# Minibinder design review: a DUF1934 domain-containing protein

The target was a DUF1934 domain-containing protein from Fructilactobacillus.

Target sequence: MPHKLPSQPVHIEGETILHQAGEEEHYRFSAVGQLVQLGTTVYLRFNEDNEEAVPVTYKIDGPNSLRISRRGESQLTLQLIAGQRTQNVDVTPYGKLQIAAEATAVETEFDLADLRGTVSADYRIFTDDEEVGNHQIRLQFYR

Starting binder: NKKESPKEKRIKEKLLEISEKMRNSPITEAEEIIETMEALIEIIRESEDPGVKLFATSLAIKLYKELEAQ

The two are predicted to dock like this:
Amino acid sequence: MPHKLPSQPVHIEGETILHQAGEEEHYRFSAVGQLVQLGTTVYLRFNEDNEEAVPVTYKIDGPNSLRISRRGESQLTLQLIAGQRTQNVDVTPYGKLQIAAEATAVETEFDLADLRGTVSADYRIFTDDEEVGNHQIRLQFYR
Amino acid sequence: NKKESPKEKRIKEKLLEISEKMRNSPITEAEEIIETMEALIEIIRESEDPGVKLFATSLAIKLYKELEAQ
């Protein structure tokens, strides 16, 4: 029987910085979420601290890869792979938005024995081959 | 908890209206393209929702490319 399949609660603190349309916007959040480890893959699951309590999942499958799923009014799955351009779709009330992402950095440092770690990503966002945003994500979790 | 403002709700309704109009028929007249782009730019400036800003930006880019092709 697998030794460790149940989720473990962790405190999650995060920040997203968006540079879009000539503006810089900061989104900070704090949550109690769940960490699930399946082999070498780590999942962090939490809800945003807003009235919709939007479910968010971070999937980390190796040191240079981060997948973010956000299920709010929009259904977004964003794959970030360091040094690569990925194709992603945001399904919104206004229609589908094809998004390319170019991650210049994806970094993770985990101490799973102590249930602590950090996740960070720097990436650019494109629509119709035009750069429309430059985003930074910083997240930490701990017991 | 942060709540959506009445202004933001109106912005989302306007963006939905524009997106439906563009899906239902192409906007090809230069004056209408410019007017629609101006409305989208106002949405981008005034919205508090990054997803709304991003979608409105994508529509403005499509209209700019249409205008450029004429």

Nothing was measured: all structures and effects on binding were computed predictions.

## L15V/E48M/L54N

In the starting binder, the first baseline, Leu15 rested against target Tyr94, Glu48 grazed target Tyr27, and Leu54 met target Leu97, Ile125 and Val132. The design scored far below the baseline and could not be placed reliably. Putting polar asparagine on a hydrophobic patch was a likely cause, though it was not tested alone.

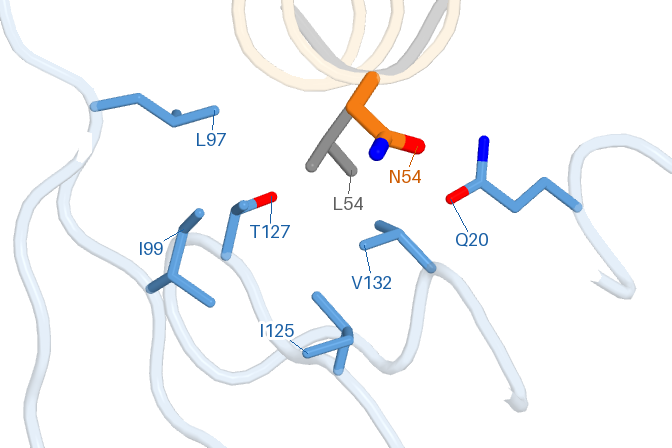
L54N overlaid on the earlier pose near target Leu97, Ile125 and Val132, with the old side chain gray, the new orange and target residues blue. The close-ups each come from a single predicted structure, whose polar contacts are dashed; the description keeps to bonds found in a majority of the models.

## L15K/P50E

Binder Leu15 touched target Tyr94, while Pro50, opening helix 3, lay against target Leu18 and Tyr27. The changes were predicted to impair binding severely. No dependable pose emerged, perhaps because both put charges at nonpolar contacts.

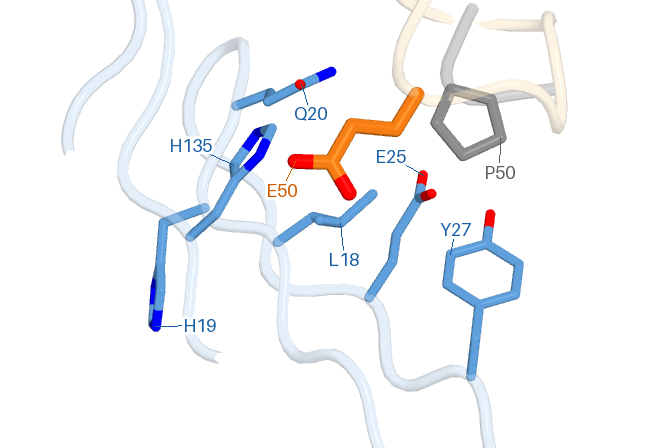
P50E overlaid on the earlier pose near target Leu18, Glu25 and Tyr27.

## S19I/K53Y/T57F

Binder Ser19 touched target Tyr94, Lys53 formed salt bridges with target Glu23 and Glu25, and Thr57 met target Val132. This design scored below the baseline. Ile19 and Phe57 kept those neighbours, and Tyr53 and Phe57 reached target Gln20, but the Lys53 bridges vanished and the binder shifted. Lost charge pairing or added bulk may have been responsible.

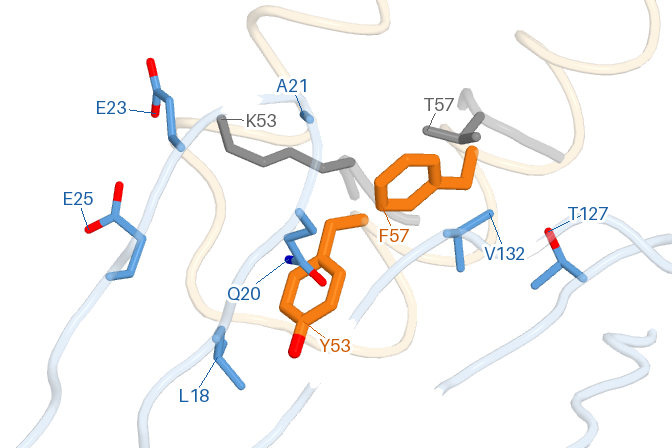
K53Y/T57F beside target Gln20, Glu23, Glu25 and Val132.

## G51Q/F55Y

On binder helix 3, Gly51 had no stable partner, and Phe55 lay across target Tyr94, Gly95 and Leu97. The pair was predicted to impair binding. Tyr55 kept those contacts and added a hydrogen bond to the Tyr94 backbone, while Gln51 brushed target Ser74 and Asp90. These contacts did not explain the decline.

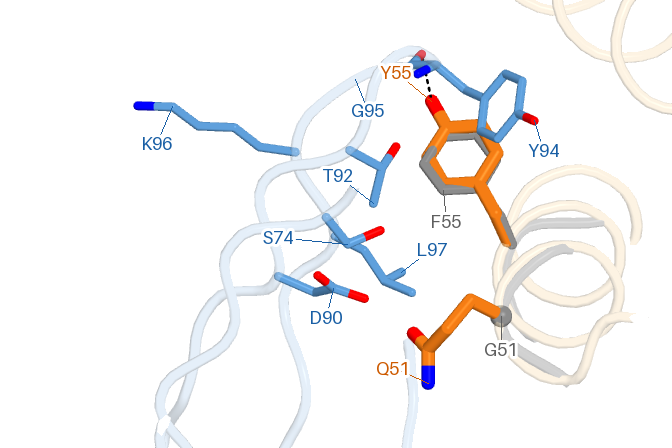
G51Q/F55Y near target Ser74, Asp90, Tyr94 and Leu97.

## L16Y/E48F

Binder Leu16, on helix 1, leaned on target Tyr94, and loop residue Glu48 skimmed target Tyr27. The design scored about level with the baseline and was not kept. Neither ring found a new partner, although binder Lys65 gained a salt bridge to target Glu130.

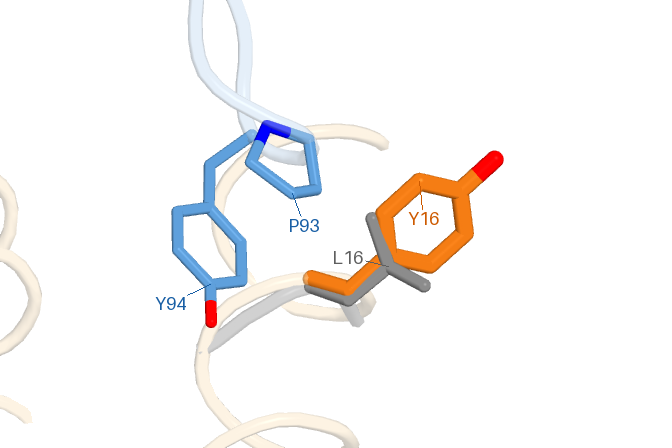
L16Y beside target Pro93 and Tyr94.

## N1K/K12I/R23L

Binder Asn1 had no lasting contact. Lys12 paired with target Glu73 and touched target Tyr94, whose backbone accepted a hydrogen bond from binder Arg23. The design scored far below the baseline, with no trustworthy placement. Stripping two polar links from helix 1 was a plausible cause.

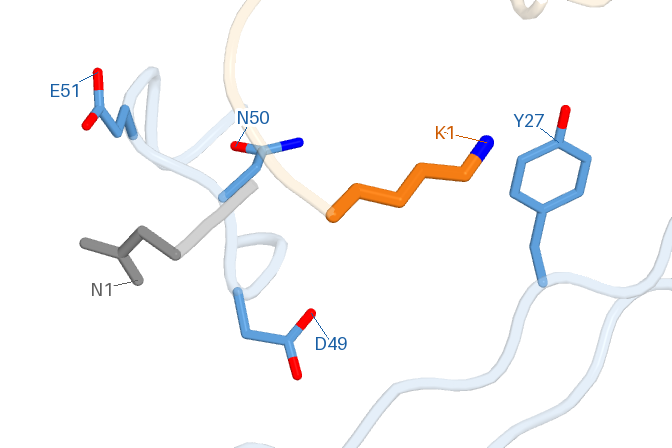
N1K overlaid on the earlier pose near target Asp49, Asn50 and Glu51.

## R23Y/F55L

Binder Arg23 bonded to the backbone of target Tyr94, and Phe55 covered target Tyr94, Gly95 and Leu97. Replacing both was predicted to impair binding greatly. The complex became uncertain, possibly because two holds on the same target loop were disturbed together.

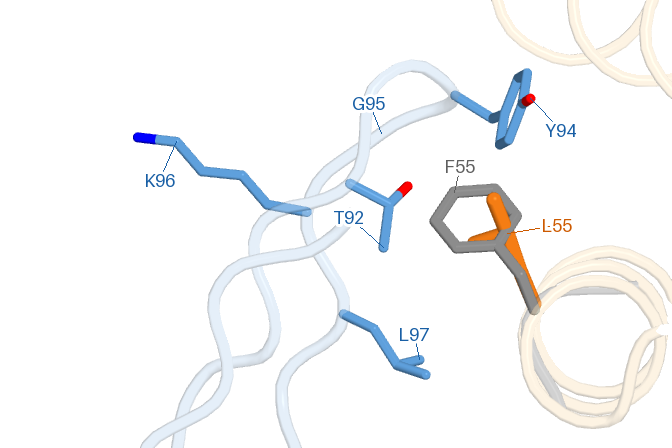
F55L near target Tyr94, Gly95 and Leu97.

## K3N/F55P/I61V

Binder Lys3, Phe55 and Ile61 met target Glu51, the Tyr94 loop and Glu130, respectively. The result scored far below the baseline and lacked a credible pose. Proline was the likeliest culprit, since it removed the ring and cannot donate a helical backbone hydrogen bond.

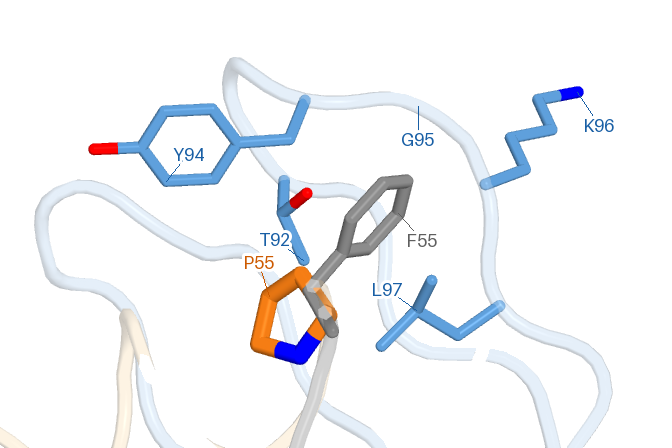
F55P near target Tyr94, Gly95 and Leu97.

## L54F/F55M

Binder Leu54 sat on target Leu97, Ile125 and Val132, with Phe55 on the adjacent Tyr94 loop. These changes were predicted to impair binding sharply, and no reliable arrangement was found. Both new residues were hydrophobic, suggesting that shape mattered here as well.

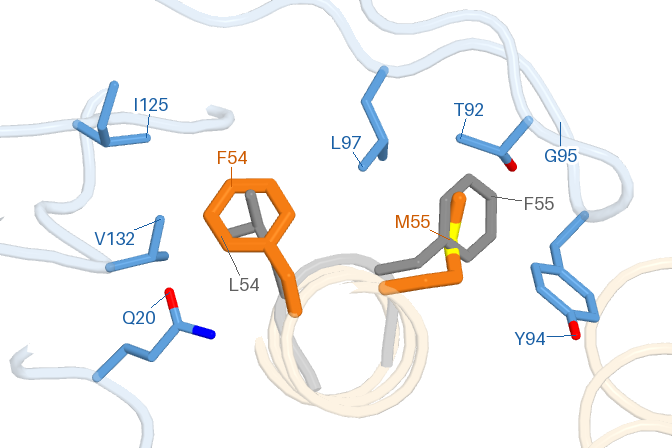
L54F/F55M near target Tyr94, Leu97, Ile125 and Val132.

## G51F/T57I

Binder Gly51 made no persistent contact, and Thr57 touched target Val132. The design scored above the baseline and replaced it. Phe51 lay against target Arg70, Ile57 stayed on Val132, and binder Lys65 gained a salt bridge to target Glu130. Aromatic rings pair well with arginine, and isoleucine suits a nonpolar neighbour, so either change could have helped.

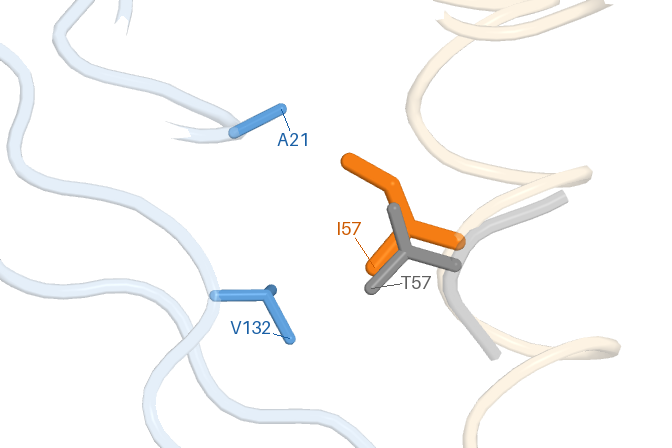
T57I beside target Ala21 and Val132.

## K62R/K65T

Late in binder helix 3, Lys62 paired with target Asp128, while Lys65 bonded to that residue's backbone and paired with target Glu130. The changes were predicted to impair binding. Arg62 preserved its salt bridge but Thr65 lost both partners, making position 65 the more probable cause.

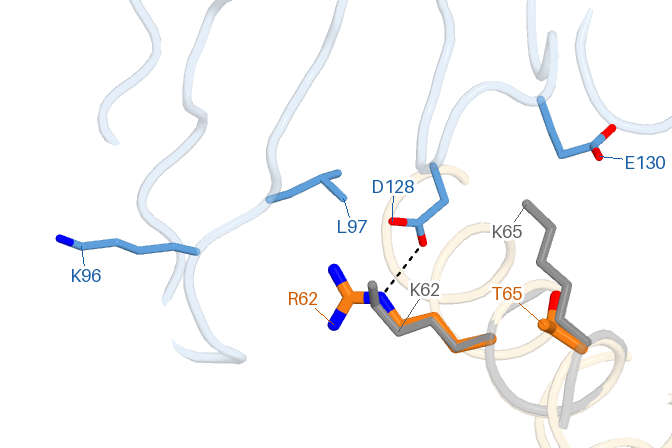
K62R/K65T beside target Asp128 and Glu130.

## K3N/S19A/E31K

Binder Lys3 now only grazed target Glu51, Ser19 touched target Tyr94 and bonded to its backbone, and Glu31 on helix 2 had no regular partner. Scoring far above the baseline, this design took its place. Asn3 settled against target Glu51, Ala19 touched Tyr94 without the hydrogen bond, and Lys31 stayed unengaged. Alanine's small size and helix preference may have helped, but its share was not isolated.

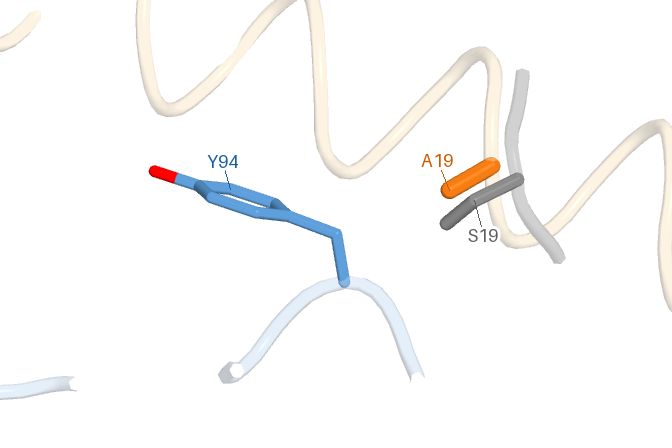
S19A beside target Tyr94.

## L16V/E48M/L54V

Binder Leu16 met target Tyr94, Glu48 brushed target Tyr27, and Leu54 spanned target Leu97, Ile125 and Val132. The set was predicted to impair binding substantially. Val16 added target Pro93 and Met48 remained marginal, while Val54 lost Leu97 and binder Lys65 lost its bond to target Asp128. Valine was probably too short at 54, and it also favours helices less than leucine.

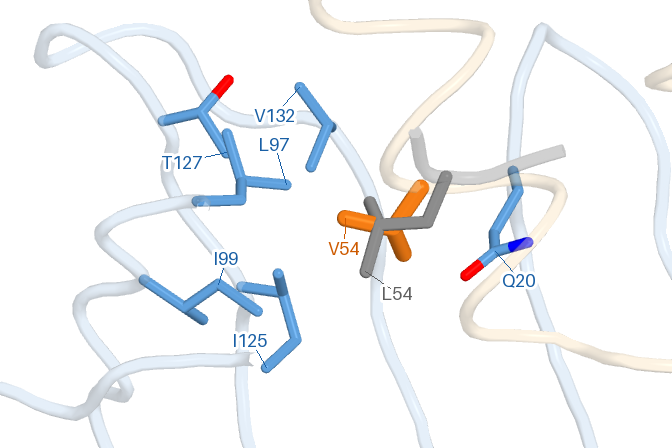
L54V beside target Leu97, Ile125 and Val132.

## E38G/F55Y/I57T

Binder Glu38, on helix 2, had no consistent contact, Phe55 covered the target's Tyr94 loop, and Ile57 met target Val132. Predicted binding was essentially unchanged, and the baseline stood. Tyr55 added a bond to the Tyr94 backbone, and Thr57 still touched Val132. Both seemed tolerable, unless opposing effects cancelled.

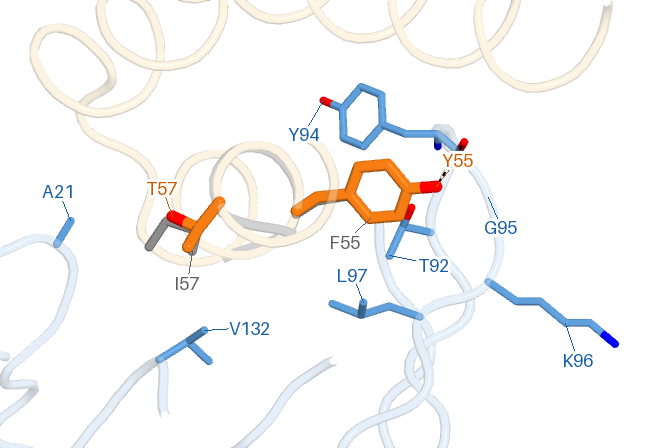
F55Y/I57T near target Tyr94, Leu97 and Val132.

## A19I/F51R/F55Y

Binder Ala19 and Phe55 both touched target Tyr94, and Phe51 rested on target Arg70. This combination scored far below the baseline. Ile19 and Tyr55 stayed on Tyr94, the latter adding its backbone bond, but Arg51 brought a positive charge close to Arg70. Repulsion was a likely contributor, perhaps alongside crowding at 19.

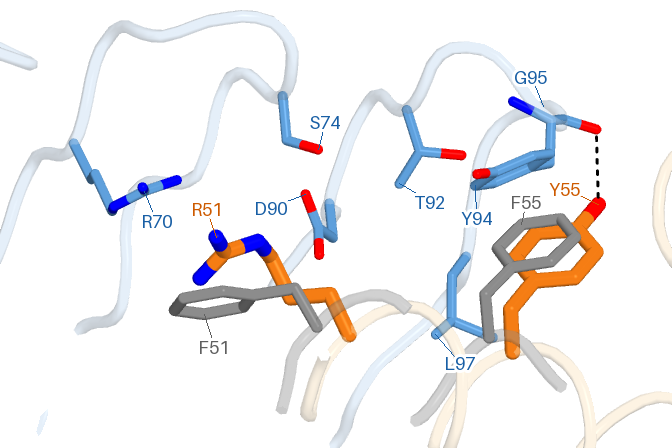
F51R/F55Y near target Arg70, Asp90 and Tyr94.

## R23Q/Y64A

Binder Arg23 donated a hydrogen bond to the backbone of target Tyr94, whereas Tyr64 on helix 3 had no stable partner. The design scored on a par with the baseline and was not adopted. Neither new residue engaged the target, suggesting that the Arg23 bond was dispensable in this background.

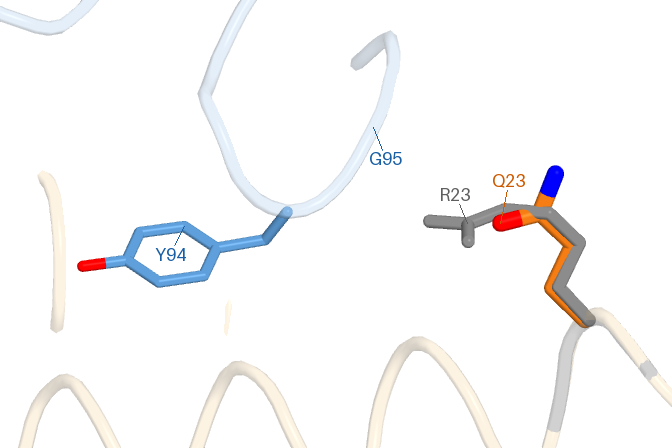
R23Q near target Tyr94 and Gly95.

## E4D/R23Q/E68A

Binder Glu4, in the N-terminal loop, lay near the like-charged target Glu73. Arg23 bonded to target Tyr94, and Glu68 on helix 3 held no contact. The changes were predicted to improve binding and were carried forward. Gln23 and Ala68 were unengaged, and Asp4 sat near target Glu52 and Glu73, both of which gained hydrogen bonds to binder Asn1. Those bonds may have outweighed the repulsion.

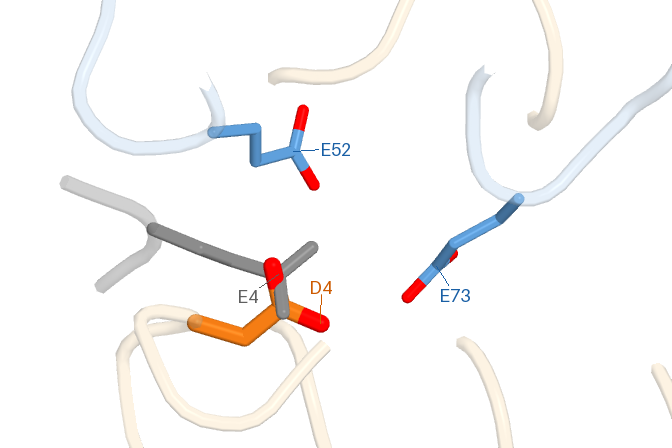
E4D near target Glu52 and Glu73.

## K12R/A19S/I57T

Binder Lys12 paired with target Glu73 and, like Ala19, touched target Tyr94, while Ile57 met target Val132. The design scored far below the baseline. Arg12 kept Tyr94 but lost the salt bridge, Thr57 stayed on Val132, and binder Asn1 lost its hydrogen bonds. New bonds from binder Ser19 and Gln23 to the Tyr94 backbone apparently could not compensate.

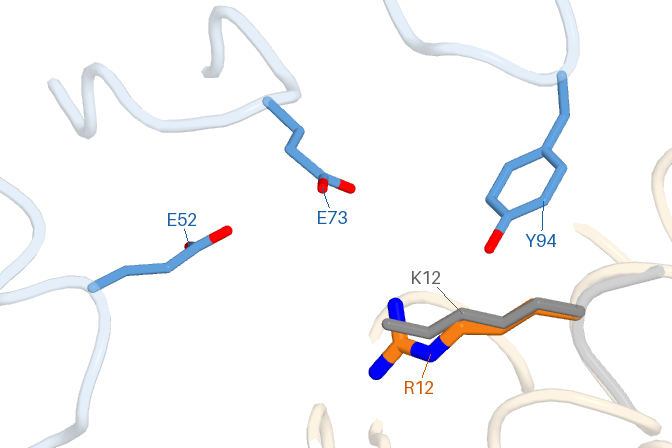
K12R near target Glu52, Glu73 and Tyr94.

## The resulting binder

The best design carried K3N/E4D/S19A/R23Q/E31K/G51F/T57I/E68A. It scored far above the start, with a confidently modelled interface.

Final sequence: NKNDSPKEKRIKEKLLEIAEKMQNSPITEAKEIIETMEALIEIIRESEDPFVKLFAISLAIKLYKELAAQ

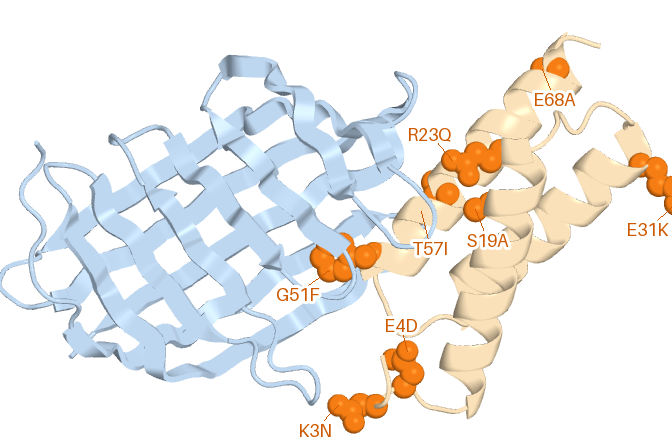
The final complex, with the target pale blue, the binder pale orange and side chains that differ from the start as orange spheres.

## What the predictions favoured

Every design combined changes, so preferences at single positions remained inferences. The predictions favoured surrounding target Tyr94 with binder Lys12, Leu15, Leu16, a small Ala19, Val52 and an aromatic residue at 55, where tyrosine showed no advantage over phenylalanine. Along the target's strands, they favoured binder Pro50 on Leu18 and Tyr27, Phe51 on Arg70, Leu54 on Leu97 and Val132 and, less clearly, Ile57 on Val132.

Around this core, binder lysines 12, 53, 62 and 65 paired with target Glu73, Glu25, Asp128 and Glu130, respectively, while binder Asn1 and Asn3 hydrogen-bonded to the target's acidic loops.

The predictions argued against removing those lysines, placing charge at binder position 15 or 50, adding bulk at 19, putting arginine at 51, altering size or polarity at 54, or losing the ring at 55. Extra hydrogen bonds to the backbone of target Tyr94 brought no evident predicted benefit.